Scientist: The site on the gammaproteobacterial phosphohistidine phosphatase SixA mixes arginines, a lysine and glutamates with prolines, valines and a tyrosine, mostly on loops. How does a 65-residue minibinder cover the nonpolar parts while accommodating both kinds of charge?

The target is: MLIYLLRHGDAPYSGMVGERSLSAEGKNDLESVLSQHRTELSGLALVLCSPVLRARQTMTVLAETLNYQGPLLFDDALRPESSVAAVESRVGSMTEETVLLLSHQPLIGKILEYLTDRTGLGWSMTTSSLACLDVTVFSRGCAELKWLTTPEPG

The starting binder is: MLSEEEKRFLEIAEYLARLVKKGLSFSEAISYAKEYAYPDAEEVFKKVGGEEEAKKLVEKFAKEI

Co-folded model of the target and the binder:
């Protein structure tokens, strides 16, 4: 099973924390990172997305960039304050060959560290970063990090 | 424009606010965050405004989300 981890794009604070929106830079960075893997991502079977606005806006950029028309589910398991255990419960029995998880720090970094058993690696997930994991089973250390792409410094 | 430390401060404060909204006290939220997500939470708060300022911000954020 391939699991893709996507962190939402840059969403600057503007006084209202609950409904922060993507910046123009965040959208451009997402387009760049997703385009680098367009051929591989054309086979994507499912997207699970956090219901938080900045994640939903990231999903719109993903759908436009990749012309993605496949299944999309919103799930509270991907909220920033959720847990790896909640994600395991949601994903661990899935039969899809490829799934993209669209989420936030700190959760997305904890998923990456858990699956690879590599302490500290999760902080490499900056905004608009995309990781590809080859997952044997959703358990600690049972995945191989295939690649991690971050936006270029501007 | 926010510094990287200020961005991290706000990220931690939002995370705590989401825990507080779920029913944790500020103290409980910090303990949970240090164990499971942000071991540097108190250090960051000291550098950017102190724990009292962090608590005020977290309470404000919890009302907004």

Colleague: We can compare each step with the baseline, the best design so far. All structures and binding changes here are computational predictions, not observations.

Scientist: Would L10I/Y36F/E64R be worth keeping?

Colleague: No, predicted binding declines. In the baseline, the binder's Leu10 rests against target Tyr13, its Tyr36 backbone hydrogen-bonds to target Lys110, and its Glu64 touches target Met16 and bonds to the Val17 backbone. The variant cannot be placed reliably, and no single substitution can be blamed.

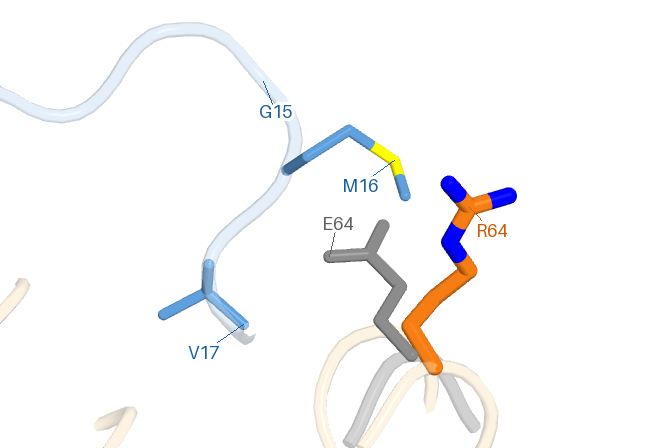
E64R overlaid on the baseline pose near target Met16 and Val17, with the old side chain gray, the new one orange and target residues blue. Throughout, dashed lines are the polar contacts of just the one model drawn; some don't hold up in repeat predictions, and the text doesn't count them.

Scientist: How would you characterise the impact of K22Y on the bound state?

Colleague: It is predicted to be destabilised. Lys22, on the binder's first helix, lies against target Glu81. Tyrosine removes a positive charge beside that carboxylate, a plausible cost, though its own position is uncertain.

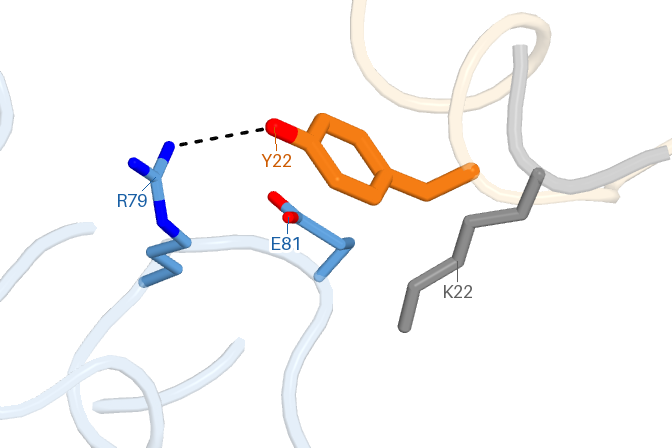
K22Y beside target Arg79 and Glu81.

Scientist: How would you describe the impact of E14R/Y15F/E64R on binding?

Colleague: Negative, by prediction, with no dependable pose. Binder Glu14 forms salt bridges with target Arg20 and Arg54, so arginine there probably turns attraction into repulsion. However, the binder also loses its Tyr15 hydroxyl and reverses the charge at 64.

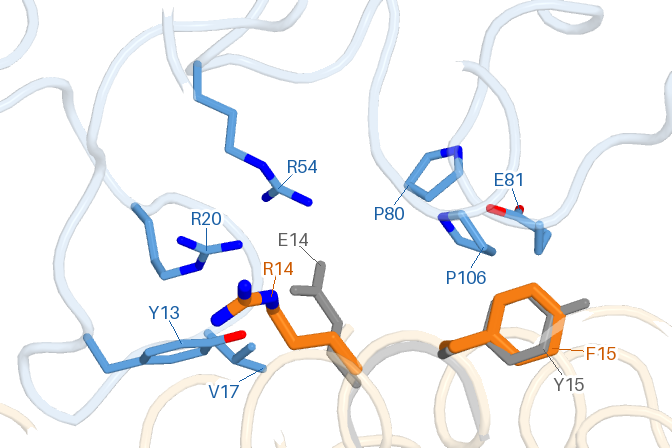
E14R/Y15F overlaid on the baseline pose near target Arg20, Arg54 and Pro80.

Scientist: What consequence does E11L/Y15F/R18Y have?

Colleague: Computed binding becomes weaker. Leucine cannot keep binder Glu11's salt bridge to target Arg7, and the other substitutions alter first-helix residues that cover target Pro80 and Glu81. The new contacts are unresolved.

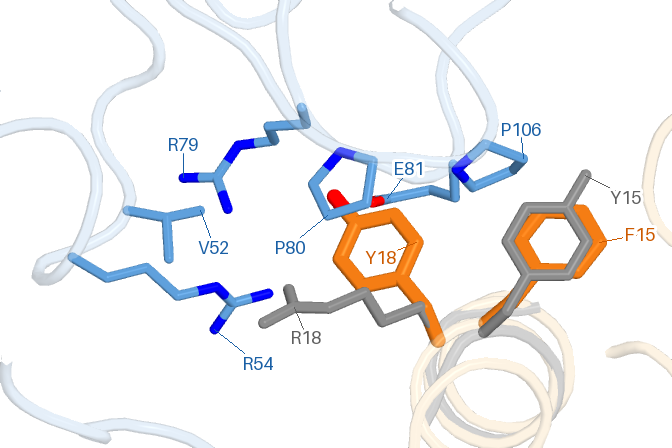
R18Y/Y15F overlaid on the baseline pose near target Arg54, Arg79, Pro80 and Glu81.

Scientist: E11L/Y15F/K47L: keep or toss?

Colleague: Toss; predicted binding worsens and the placement is uncertain. Binder Lys47, on the third helix, has no lasting target contact. Suspicion therefore falls on losing the binder's Glu11 carboxylate or its Tyr15 hydroxyl, without separating them.

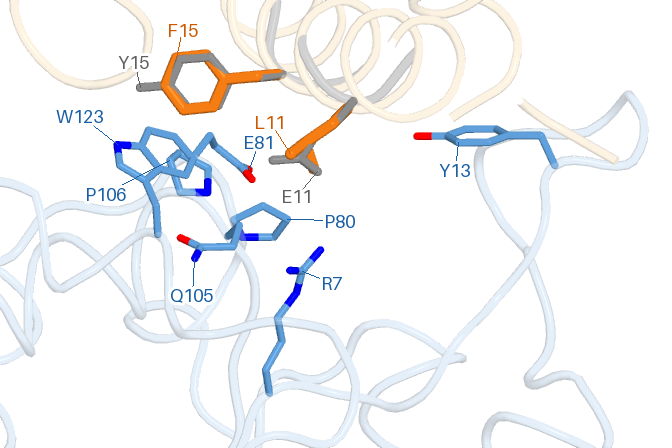
Y15F/E11L overlaid on the baseline pose near target Arg7, Pro80, Glu81 and Pro106.

Scientist: Does binding survive E14P/L19Y intact?

Colleague: No, it is expected to weaken, and no clear pose emerges. Proline removes binder Glu14's salt bridges and, lacking an amide hydrogen, may distort the first helix. Binder Leu19 only grazes target Glu81, so tyrosine's effect there is unclear.

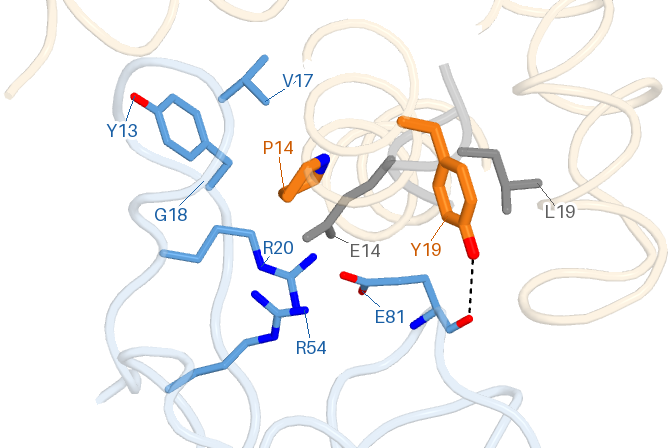
E14P/L19Y near target Arg20, Arg54 and Glu81.

Scientist: If K22N/Y38H were adopted, would it be worth keeping?

Colleague: No, modelled binding declines. The binder gives up the Lys22 charge beside target Glu81, while its loop residue Tyr38, lying against target Pro106 and Trp123, becomes smaller and more polar. Either could matter; there is no trustworthy pose to consult.

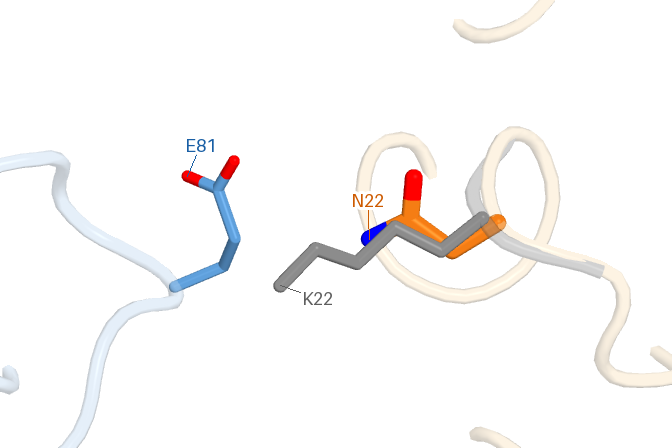
K22N overlaid on the baseline pose beside target Glu81.

Scientist: What does R8N/A37S/F61W do to the bound state?

Colleague: It is predicted to be greatly stabilised, and this becomes the baseline. Ser37, on the binder's second helix, keeps alanine's contact with target Pro106 and adds a hydrogen bond to Lys110. On the fourth helix, the larger Trp61 reaches target Tyr13 as well as Val17. Binder Asn8 loses arginine's contact with target Trp123. The hydroxyl and broader ring plausibly help, but neither is isolated.

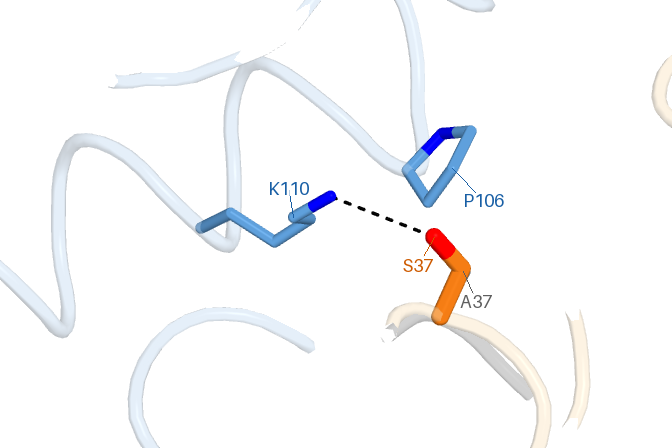
A37S beside target Pro106 and Lys110.

Scientist: How would you describe the impact of L10I?

Colleague: Strongly negative in the prediction, with no reliable pose. Binder Leu10 sits against target Tyr13. Isoleucine is similarly hydrophobic but branches nearer the backbone and suits helices less, so shape seems to matter here.

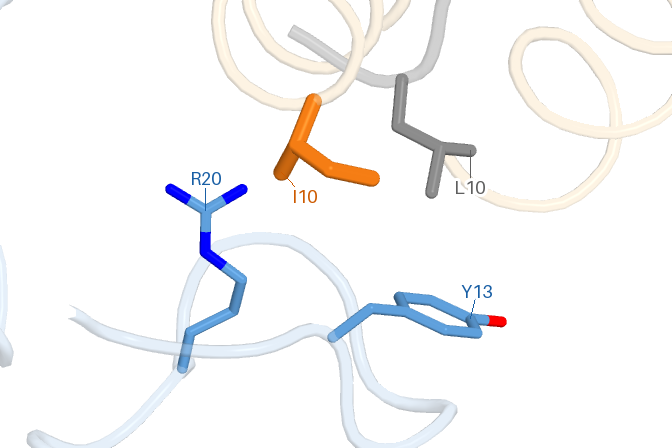
L10I near target Tyr13 and Arg20.

Scientist: What consequence does Y38N/W61F have?

Colleague: Predicted binding becomes much weaker, and the arrangement is uncertain. The binder loses the ring covering target Pro106 and Trp123 and shrinks the one spanning Tyr13 and Val17. Reduced nonpolar contact at either place could explain it.

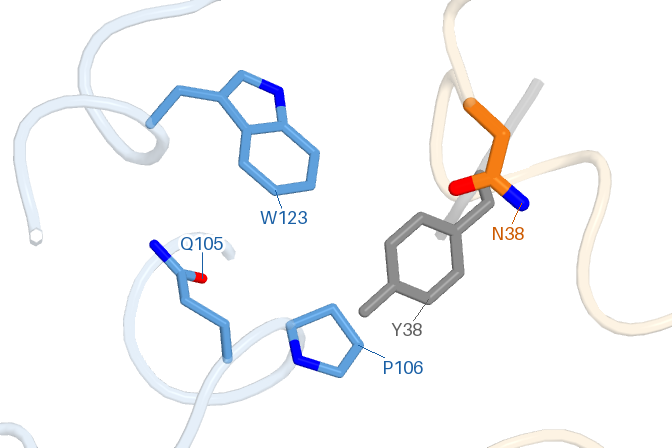
Y38N overlaid on the baseline pose near target Gln105, Pro106 and Trp123.

Scientist: L10Y/R18E: keep or toss, binding-wise?

Colleague: Toss; computed binding worsens sharply, without a settled pose. Binder Arg18 sits near target Arg54 and Arg79, so glutamate might seem attractive, but it would also lie against target Glu81. Meanwhile, tyrosine may crowd the contact with target Tyr13.

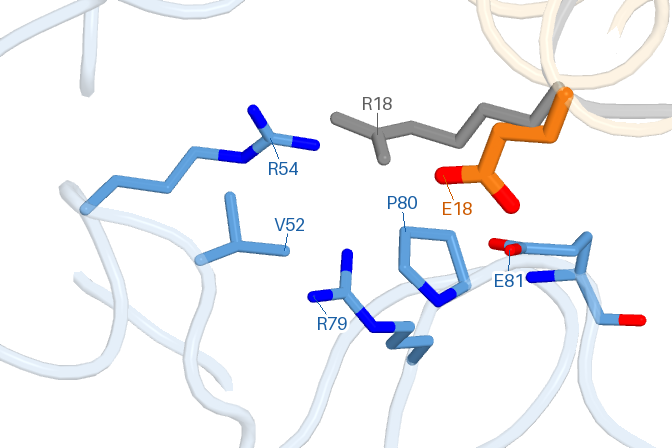
R18E overlaid on the baseline pose near target Arg54, Arg79 and Glu81.

Scientist: Does binding survive R18Y/K22Y intact?

Colleague: No, it is predicted to weaken greatly. Flexible, positive binder side chains beside target Glu81 become bulky neutral rings. Their placement is unknown, but the result fits a preference for positive charge there.

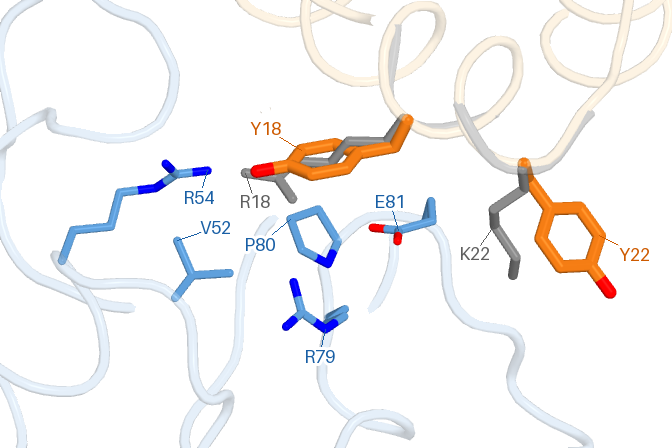
R18Y/K22Y overlaid on the baseline pose near target Arg79, Pro80 and Glu81.

Scientist: Would L10F/L19K/S37Y be worth adopting?

Colleague: No, modelled binding declines steeply and no credible pose remains. Rings replace the binder's leucine against target Tyr13 and its small serine against Pro106 and Lys110, so crowding is possible. The new charge at binder position 19, near target Glu81, is another unknown.

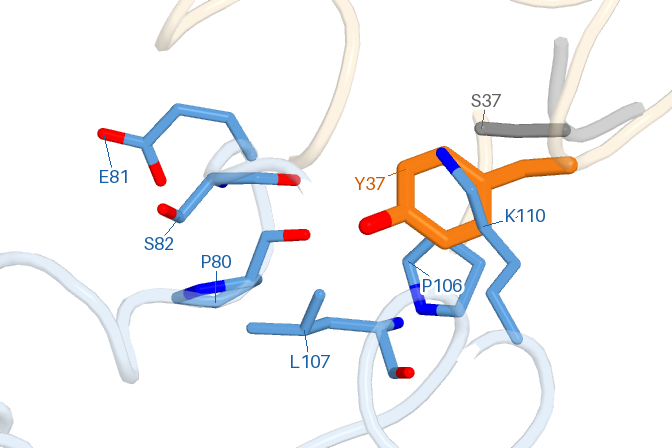
S37Y overlaid on the baseline pose near target Pro106, Leu107 and Lys110.

Scientist: How does M1S affect the bound state?

Colleague: It is stabilised in the prediction, so Ser1 joins the baseline. Neither methionine nor serine at the binder's N-terminus contacts the target consistently, and the contacts do not explain the gain.

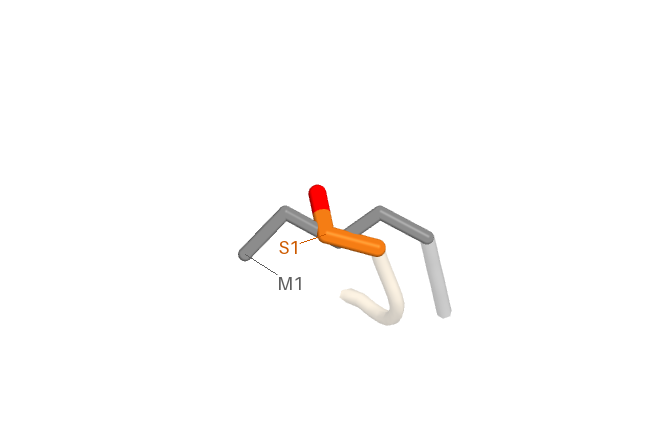
M1S, with no target residue close enough to draw.

Scientist: How would you describe the impact of L10I/L19V?

Colleague: Strongly negative, as modelled, with the pose in doubt. Both put beta-branched residues in the binder's first helix, near target Tyr13 and Glu81 respectively. L10I alone is already very costly, so this says little about valine.

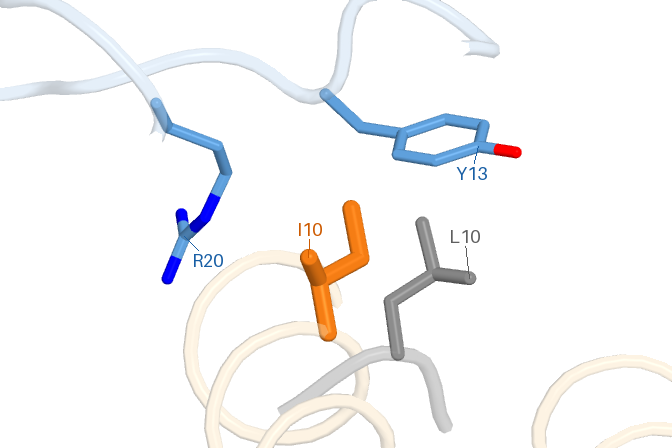
L10I beside target Tyr13 and Arg20.

Scientist: What consequence does Y36F have?

Colleague: Essentially none; predicted binding is about the same, and the baseline keeps Tyr36. The hydrogen bond to target Lys110 uses the binder's backbone and persists with phenylalanine, which suggests the hydroxyl is dispensable.

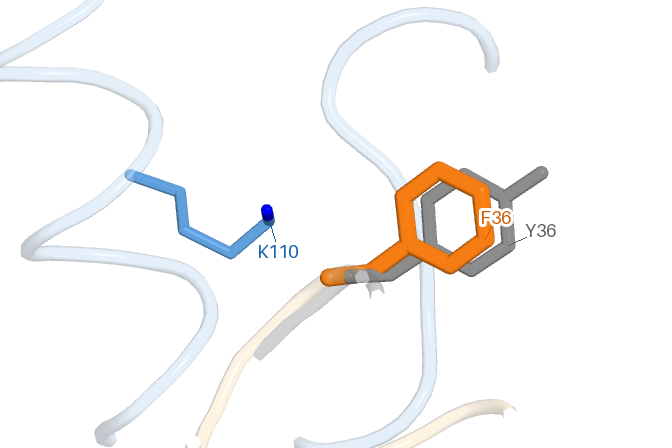
Y36F beside target Lys110.

Scientist: E11D/K60E: keep or toss?

Colleague: Keep; predicted binding improves, giving a new baseline. The shorter binder Asp11 loses the salt bridge to target Arg7, but keeps a backbone hydrogen bond to Tyr13 and adds a side-chain bond to it. Binder Glu60 meets target Val17, whereas lysine has no steady contact.

Elsewhere, binder Leu2 reaches target Tyr13 and binder Arg18 gains a salt bridge to target Glu19. Against that, binder Glu14 nears the same negative charge and binder Tyr38 leaves target Trp123. The gain may reflect this wider adjustment, and neither substitution can take sole credit.

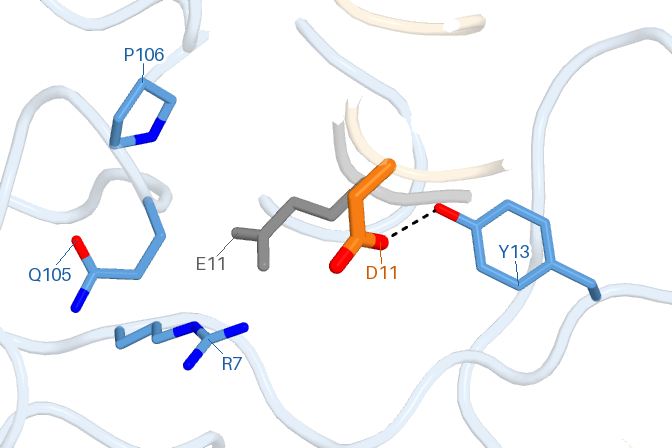
E11D near target Arg7, Tyr13, Gln105 and Pro106.

Scientist: Does binding survive S37R intact?

Colleague: No, it is expected to weaken greatly, with no convincing pose. Binder Ser37 fits against target Pro106 and bonds to Lys110. Arginine could repel that lysine and is probably too large, which would also fit the tyrosine variant.

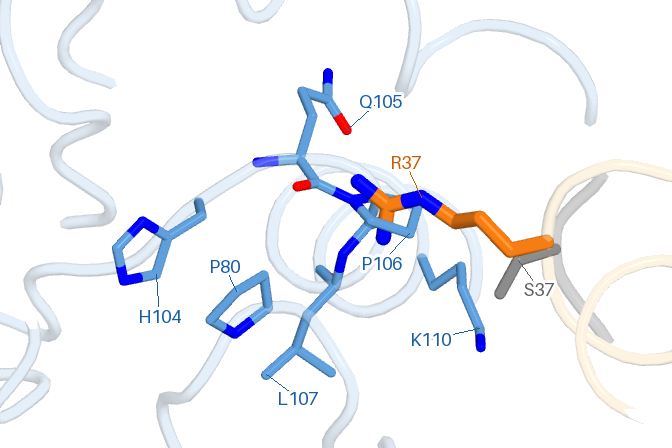
S37R overlaid on the baseline pose near target Pro80, Pro106 and Lys110.

Scientist: Would D11S be worth keeping?

Colleague: No, predicted binding declines. Binder Ser11 retains aspartate's hydrogen bonding to target Tyr13, but binder Ser37 loses its bond to target Lys110. The carboxylate may help seat the binder in a way the local bonds do not reveal.

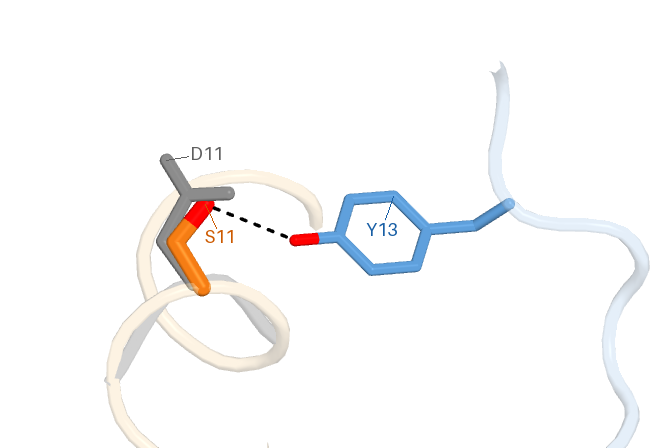
D11S beside target Tyr13.

Scientist: Which design is best overall?

Colleague: The one carrying M1S/R8N/E11D/A37S/K60E/F61W. It is predicted to bind far better than the start, with a confidently modelled interface.

Its sequence is: SLSEEEKNFLDIAEYLARLVKKGLSFSEAISYAKEYSYPDAEEVFKKVGGEEEAKKLVEEWAKEI

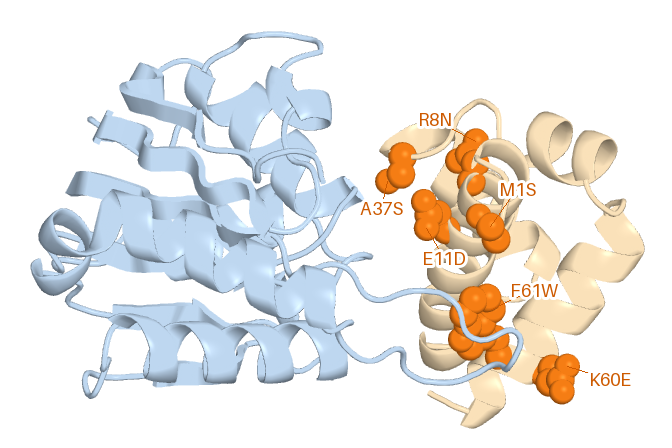
The final complex, with the target pale blue, the binder pale orange and side chains that differ from the start as orange spheres.

Scientist: So what does this target want from a binder?

Colleague: Around target Tyr13, the predictions favor leucine at binder position 10 and aspartate at 11, each supported by a single substitution. Tryptophan at 61, chosen only in combination, spans target Tyr13, Val17 and Gly18 and bonds to the Gly18 backbone. At target Pro106 and Lys110, they favor a small hydrogen-bonding residue at binder position 37, with the binder's Tyr15 and Tyr38 rings covering the proline.

They also favor locally matched charges: binder Glu14 against target Arg20 and Arg54, binder Arg18 against target Glu19, and binder Lys22 against target Glu81. The clearest things to avoid in the binder are isoleucine at 10, arginine at 37, tyrosine at 22 and serine at 11. Replacing its residues at 14, 15, 18 or 38 also looks unfavorable, though that evidence comes only from combined substitutions.